Client: The target is a YopX protein domain-containing protein from Coprococcus, possibly just one domain of it: MREILFKAKRESNRKWVEGYYYKENFLTGKSVQHFIRGKDDTDYVVCGETVSQYTGFQDRSDNPIFENDILSVETTSDNGVEKREYIVYFGKSGQWYTVSNDADRDNVLLSTLLHKRAIFLKVTGNTFDEAEKMAHEWLMNFSDKHKLYSAK

My starting design is an 81-residue minibinder: MSESEERREKFERVREHPGRRLEELEEELEKHGDVDEEEVFRLVVKLFRGLKYSKSGVDDLLERIDEGVDKIIEVLERRSR

The two are predicted to dock like this:
């Protein structure tokens, strides 16, 4: 049976948890809460925007590839080594796709990308983790430079 | 000029627009105290994720950046004392 797995960031600490995804509607607040049930049978409240599905594919180091992951690919060409990043997403056709993270915006099926002749092909990050690093660095640099108006 | 070069030039112009909007956001942050850093952080994360990893075309990306910055400024104005 194909493995069905999700990951998402916990609201409490922004750490990834893996497991079964579900959501609940709370009538009193008219809000939606998102959950991951882990292998430890704990239900974790997660940030819904970070919910990422396991694609069922692995990179060449046997790392699982999830939705929103960043794949770094290095290939050899007549002009030397070309390095490109691809973002994993679920396409409207119902298939896992990647898109190059550059001005060309090349769309390639994930399965096709994984069969590409490459000297390096590996999950090197995730768009949520990278964006959090950039946001943290930007806010820390601003805080150091301008000091936020209140202590926490 | 190749299509690849035109796309790179367009991509570079998009990068300049976020810089101006980020400067504007810094000015608004400076004006406001007692900011809910967690909500602001999440919105800034969403903004940077869009900036760096958007699948969208140039025009759609610029609109999403403007909406993101405007939303953060709105939150700052609502929560400021």
């Amino acid at each position: 049976m194909r493995e069905i797995l999700f990951k998402a960031k916990r609201e409490s600490n922004r750490k990834w948890v893996e497991g079964y995804y579900y959501k609940e509607n709370f009538l009193t607040g008219k809000s939606v809460q998102h959950f991951i049930r882990g292998k430890d049978d704990t239900d974790y409240v997660v940030c819904g925007e970070t919910v990422s599905q396991y694609t069922g594919f692995q990179d060449r180091s046997d790392n699982p590839i999830f939705e929103n992951d960043i794949l770094s690919v290095e290939t050899t060409s007549d002009n030397g080594v070309e390095k490109r990043e691809y973002i994993v997403y679920f396409g409207k056709s119902g298939q896992w796709y990647t898109v190059s993270n550059d001005a060309d915006r090349d769309n390639v099926l994930l399965s096709t990308l994984l069969h590409k002749r490459a000297i390096f092909l590996k999950v090197t990050g995730n768009t949520f983790d990278e964006a959090e690093k950039m946001a943290h660095e930007w806010l820390m640099n601003f805080s150091d430079k301008h000091k936020l108006y209140s202590a926490k | 000029m190749s299509e690849s070069e035109e796309r790179r030039e367009k991509f570079e112009r998009v990068r300049e627009h976020p810089g101006r909007r980020l400067e504007e956001l810094e000015e608004e942050l400076e004006k406001h105290g007692d900011v809910d850093e967690e909500e602001v952080f999440r919105l800034v994360v969403k903004l940077f994720r869009g900036l760096k990893y958007s699948k969208s075309g140039v025009d759609d990306l610029l609109e999403r950046i403007d909406e993101g910055v405007d939303k953060i400024i709105e939150v700052l104005e609502r929560r400021s004392r």

Where does it sit?

Consultant: Mainly against a helical stretch of the target that includes Ala135, Trp138 and Phe142, using its first two helices. Every structure and binding outcome here is computed rather than measured.

Client: Binder Leu25, in the first helix, rests against target Trp138. Does L25V impair binding?

Consultant: Yes, predicted binding is impaired. Val25 still touches Trp138, and binder Glu26 gains a salt bridge to target Lys145, but the shorter side chain probably covers the ring less well.

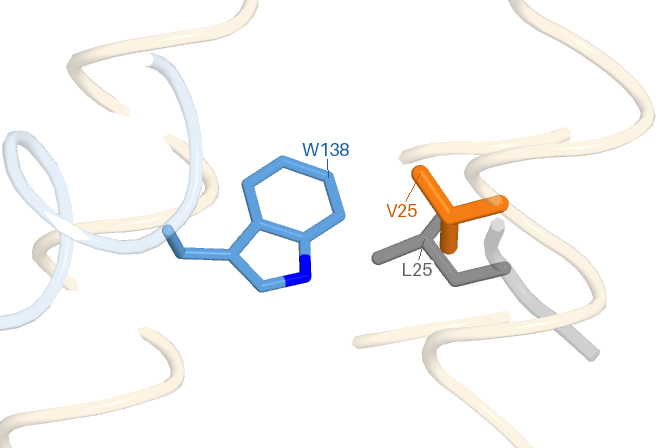
L25V beside target Trp138, with the old side chain gray, the new one orange and target residues blue. Throughout, dashed lines are the polar contacts of just the one model drawn; a bond that most other predictions lack is treated as absent in the text.

Client: In the binder's second helix, Phe48 meets target Met134, Ala135 and Trp138, and Lys52 meets Met134. With L25G, F48L and K52L, does it hold on any differently?

Consultant: Yes, it is predicted to lose hold badly, with no reliable placement. Stripping bulk from around Trp138 may be responsible, though no substitution is isolated.

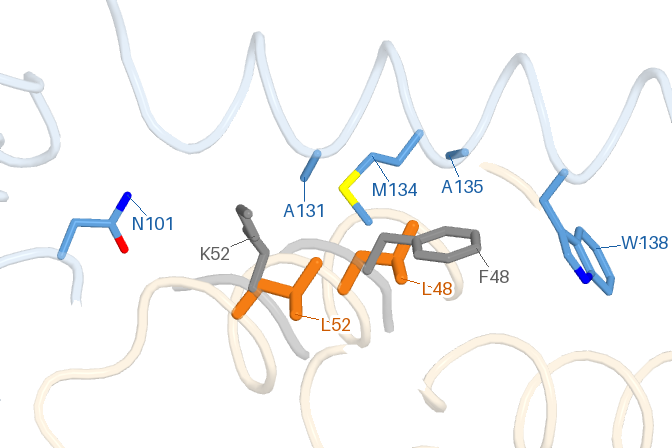
F48L and K52L with target Met134, Ala135 and Trp138.

Client: Binder Phe41 touches target Arg14, Glu132, Ala135, His136 and Leu139, while binder Val45 covers Ala131, Glu132 and Ala135. Would L25Q, F41L and V45I strengthen the grip?

Consultant: No, the modelled grip is far weaker, and no dependable pose emerges. Added polarity and reshaped side chains plausibly spoil a close hydrophobic fit.

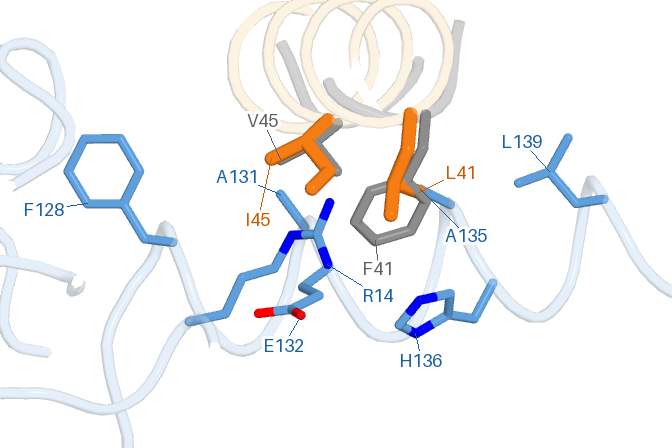
F41L and V45I with target Arg14, Glu132, Ala135 and Leu139.

Client: Binder Glu26 hydrogen-bonds to target Trp138 and touches Phe142. Binder Tyr53 lies among target Ile70, Ile87, Asn101, Thr127 and Glu130. Tell me whether E26V, K52V and Y53L affect binding.

Consultant: They seem to: predicted binding weakens sharply, leaving the pose uncertain. The shorter replacements may loosen both ends of the interface at once.

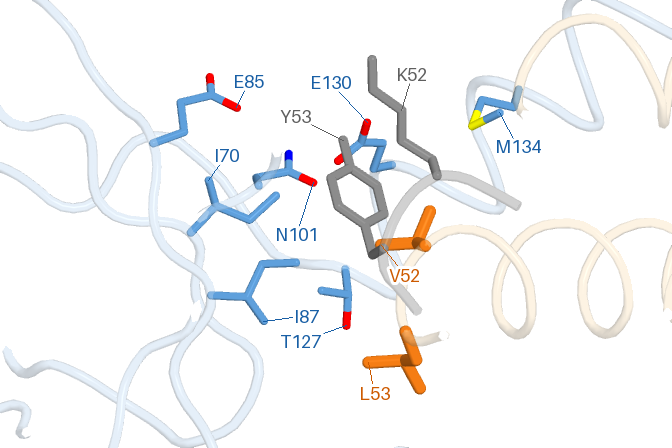
Y53L and K52V with target Ile70, Ile87 and Met134.

Client: Binder Leu22 touches target Trp138. Binder Arg49 hydrogen-bonds to target Asn68 and Thr127 and lies along Phe128 and Ala131. What happens with L22V, R49M and Y53I?

Consultant: Computed binding gets weaker. Val22 and Lys52 lose contact, Met49 packs without the hydrogen bonds, and Ile53 only grazes the target. New polar contacts from binder Glu30 and Arg42 apparently cannot compensate.

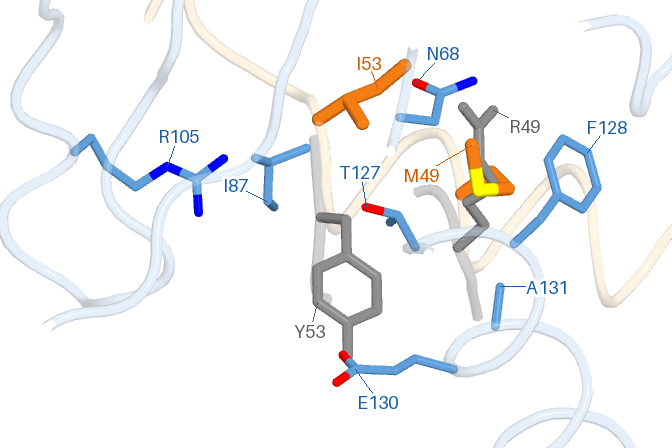
R49M and Y53I with target Asn68, Ile87 and Thr127.

Client: Binder Glu30 just brushes target Phe142, His146 and Tyr149. Does E30T impair binding?

Consultant: No, predicted binding is left intact. Thr30 hydrogen-bonds to His146, perhaps too peripherally to matter. The start remains the working design.

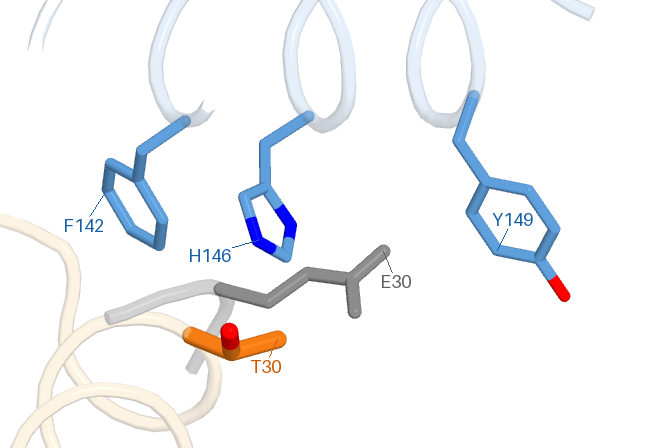
E30T with target Phe142, His146 and Tyr149.

Client: Binder Arg42 grazes target Glu11 and Cys47. If we swap in R42K, does the hold change?

Consultant: Not really; it is modelled as before. Lys42 forms a salt bridge with Glu11, and either positive side chain seems adequate in this setting. Arg42 stays.

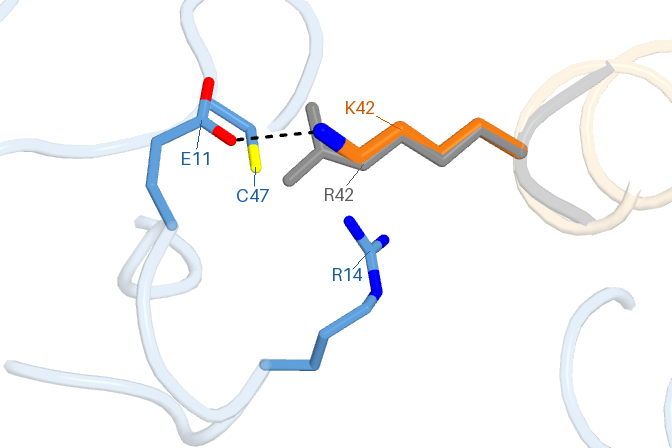
R42K with target Glu11, Arg14 and Cys47.

Client: Binder Glu38 pairs with target Arg14, while Val35, in a binder loop, has no steady partner. Would E30F, V35A and E38K strengthen the grip?

Consultant: No, the expected grip is much weaker, with no trustworthy pose. Lys38 could repel Arg14, although the other substitutions may contribute.

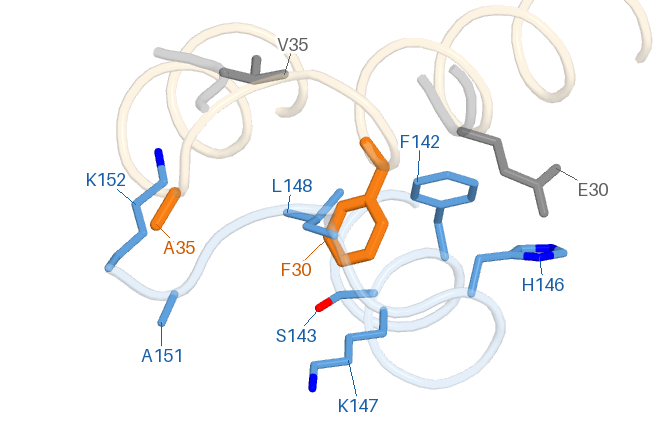
E30F and V35A laid onto the earlier pose, with target Phe142, His146 and Lys152.

Client: Binder Phe11 touches target Ala103, binder Glu37 pairs with target Lys152, and Leu61, in the binder's third helix, makes no lasting contact. Tell me whether F11V, E37Q and L61A affect binding.

Consultant: They don't appear to in the predictions. None of the replacements engages the target, suggesting those old contacts are dispensable. The candidate is not kept.

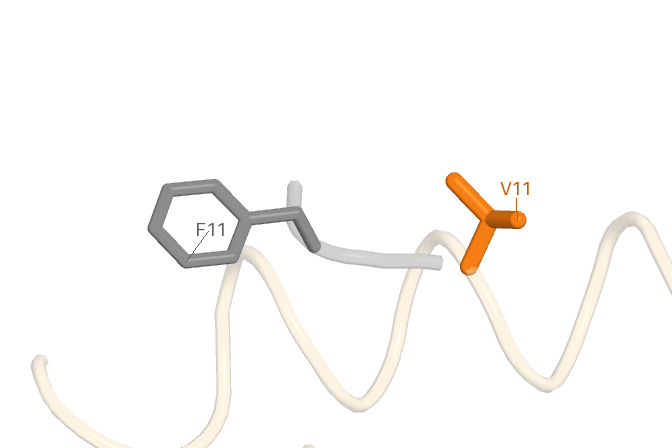
F11V, with the old binder laid onto the new pose.

Client: Binder Arg7 skims target Ala103 and Asp104. What happens if we combine R7H with E37L and V45A?

Consultant: Predicted binding is roughly unchanged, so the working design stands. His7 and Leu37 have no steady partners, and Ala45 keeps only target Glu132. Position 45 seems to tolerate a smaller side chain.

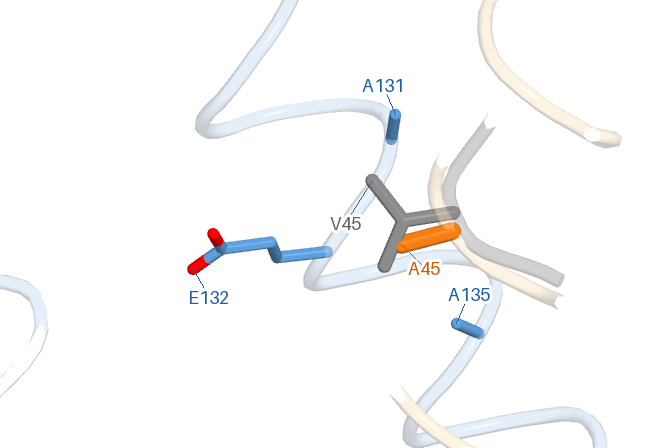
V45A with target Ala131, Glu132 and Ala135.

Client: Binder Val44, in the second helix, sits against target Ala135 and Trp138. Does V44L impair binding?

Consultant: No, it improves predicted binding. Leu44 touches target Trp138 and Leu139, so its longer reach probably fills this hydrophobic patch better. Binder Glu26 also pairs with target Lys145, while binder Phe11 leaves Ala103. This becomes the working design.

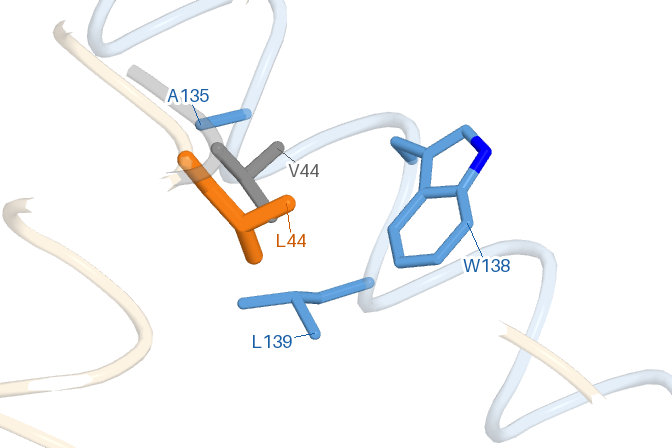
V44L with target Ala135, Trp138 and Leu139.

Client: Binder loop residue Lys55 touches target Tyr89 and Val99, with a backbone hydrogen bond to Arg105. Binder Gly33 and Lys46 lack steady contacts. With G33E, K46L and K55H, is the hold any different?

Consultant: Yes, it is predicted to hold on better. Leu46 meets target Glu49, His55 rests on Arg105, and Glu33 stays free. Binder Glu30 now hydrogen-bonds to target His146, and binder Arg42 pairs with target Glu11. The rim may fit more snugly, but the credit cannot be divided. All three carry forward.

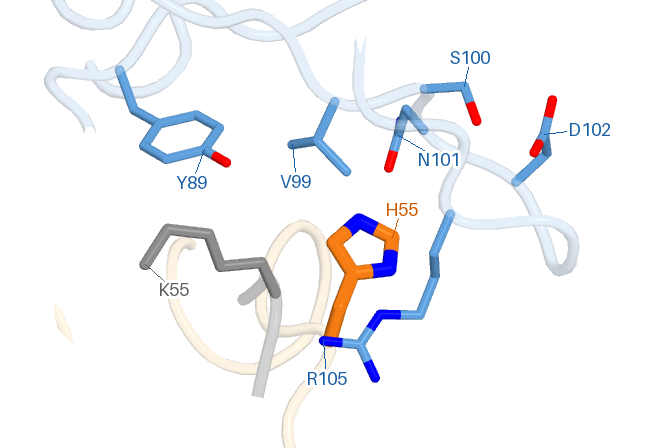
K55H with target Tyr89, Val99 and Arg105.

Client: Binder Phe41, Val45 and Phe48 line the target helix from Ala131 to Leu139. Would F41H, V45A and F48K strengthen the grip?

Consultant: No, the computed grip is far weaker, in a different pose. His41 grazes target Tyr149 and Ser150, Ala45 disengages, and Lys48 meets Leu139. Since V45A is tolerated in an earlier candidate, replacing the phenylalanines with polar residues is the likelier cause.

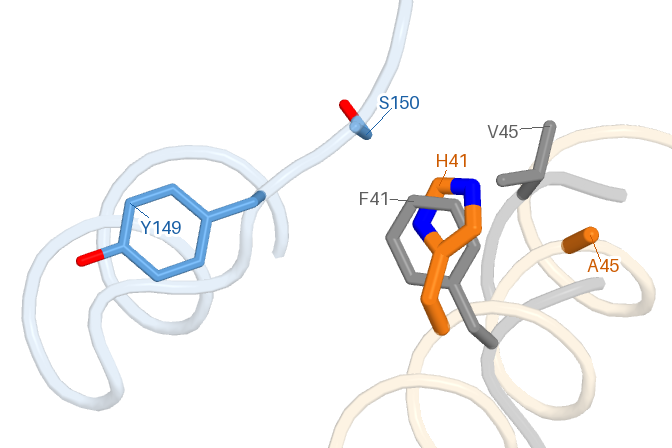
F41H and V45A with target Tyr149 and Ser150, the old binder laid onto the new pose.

Client: Binder Leu29 touches target Trp138 and Phe142, close to binder Leu44, and binder Arg49 still bonds to Asn68 and Thr127. What happens with L29Y, L44M and R49M?

Consultant: Nothing much, by the predictions. Tyr29 adds target Leu139, Met44 touches Ala135 and Trp138, and Met49 lies along Thr127, Phe128 and Ala131 without hydrogen bonds. Preserved packing may be enough. The working design stays.

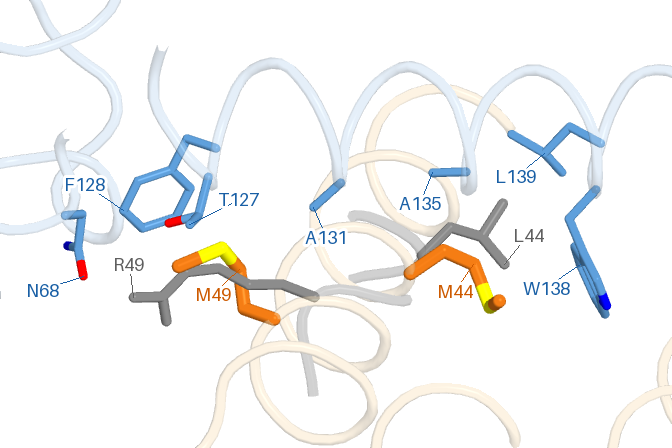
R49M and L44M with target Thr127, Phe128 and Trp138.

Client: Binder Arg42 now forms salt bridges with target Glu11 and Glu49, touches Cys47 and sits near the like-charged Arg14. Tell me whether R42K affects binding here.

Consultant: It seems to: predicted binding weakens greatly. The pose changes and Lys42 has no stable contact. Arginine's broad charged group may span both glutamates as lysine cannot, a role it lacks in the starting design, where this swap is neutral.

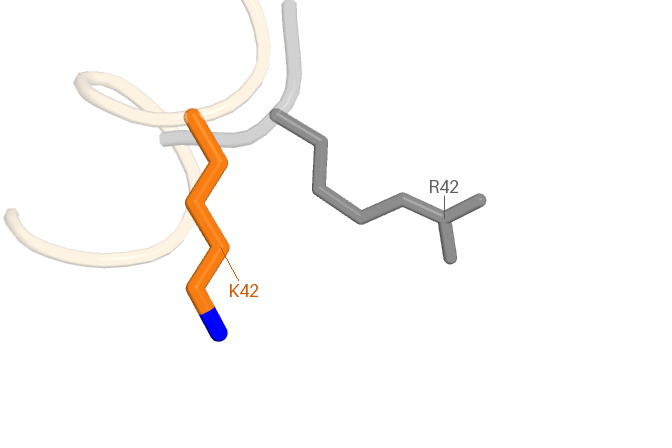
R42K, with the old binder laid onto the new pose.

Client: Binder Phe41 and Phe48 flank target Ala135, and binder His55 leans on Arg105. Do F41Y, F48Y and H55M impair binding?

Consultant: Yes, modelled binding is severely impaired. The binder shifts, taking Tyr41 toward target Phe142 and Ser150, Tyr48 to Phe41's former site, and Met55 to target Glu11. The added hydroxyls may not suit the original snug sites, though H55M could contribute.

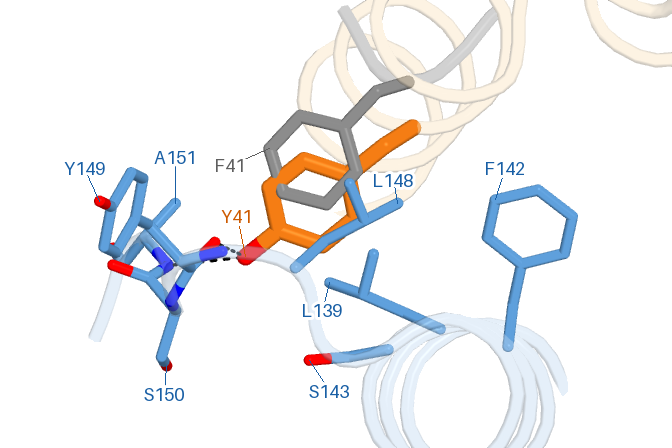
F41Y with target Leu139, Phe142 and Ser150, the old binder laid onto the new pose.

Client: Binder Arg49 reaches target Asn68, Thr127, Phe128 and Ala131. If we swap in R49A alone, does the hold change?

Consultant: Yes, the predicted hold loosens. Ala49 keeps only Phe128, and binder Glu30 and Lys52 lose contacts too. Alanine is probably too short to cover this surface.

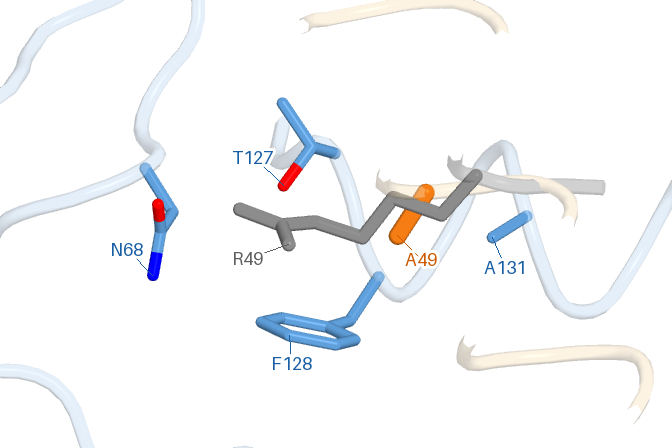
R49A with target Asn68, Thr127, Phe128 and Ala131.

Client: Binder Phe11 no longer has a steady partner. Would F11A strengthen the grip?

Consultant: No, expected binding stays roughly where it is. Ala11 also sits clear of the target, which likely explains it. The substitution is not kept.

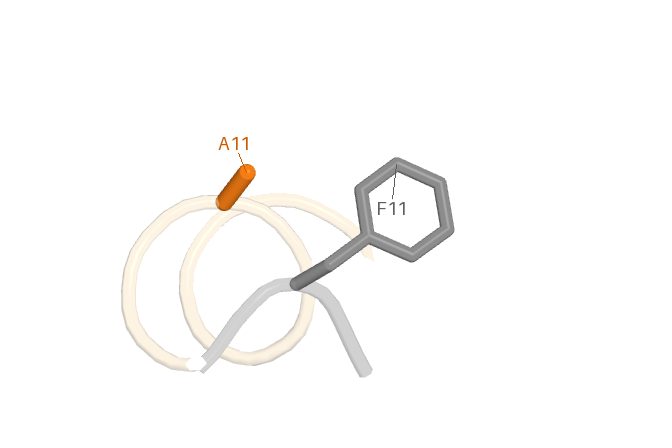
F11A on the binder.

Client: Back to binder Arg49 and its hydrogen bonds to target Asn68 and Thr127: tell me whether R49K affects binding.

Consultant: It doesn't appear to, as modelled. Lys49 loses those bonds but lies against Thr127 and Phe128. Taken with methionine and alanine, this suggests that length matters more than hydrogen bonding here.

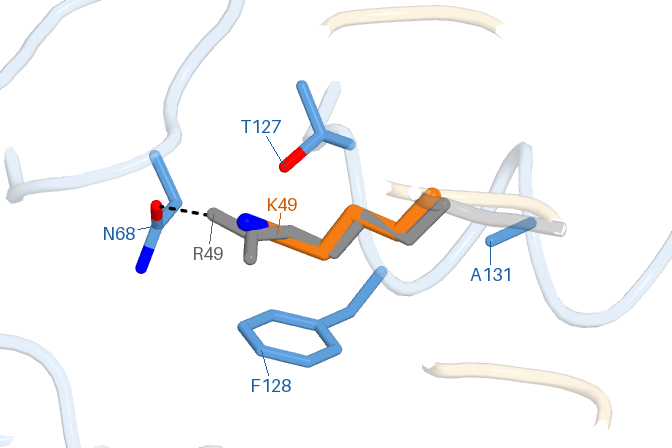
R49K with target Asn68, Thr127, Phe128 and Ala131.

Client: Which design is best overall?

Consultant: The one carrying G33E, V44L, K46L and K55H, predicted to bind far better than the start, with a confidently modelled interface: MSESEERREKFERVREHPGRRLEELEEELEKHEDVDEEEVFRLLVLLFRGLKYSHSGVDDLLERIDEGVDKIIEVLERRSR

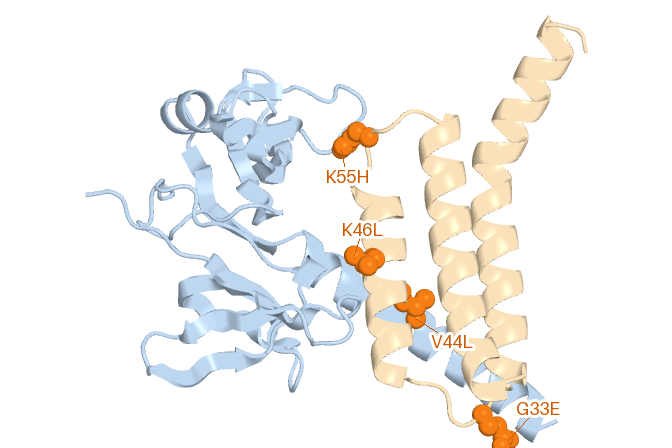
The final complex, target pale blue and binder pale orange, with side chains changed from the start as orange spheres.

Client: What does this target want from a binder?

Consultant: The predictions favor a hydrophobic face over target Ala135, Trp138, Leu139 and Phe142. On the binder, that means phenylalanines at 41 and 48 and leucine rather than valine at 25 and 44, supported by Leu22 and Leu29. They also favor a long side chain at 49, Tyr53 against target Ile70 and Ile87, and arginine at 42 where it can bridge target Glu11 and Glu49. Binder Glu33, Leu46 and His55 help as a set, and the case for Phe41, Phe48 and Tyr53 likewise rests on combined substitutions.

Binder positions 11 and 37 look tolerant. The predictions argue against shrinking the central aromatics or making them polar, and more tentatively against a positive charge facing target Arg14 from binder position 38. They also warn against assuming that a neutral substitution stays neutral once its neighbours change.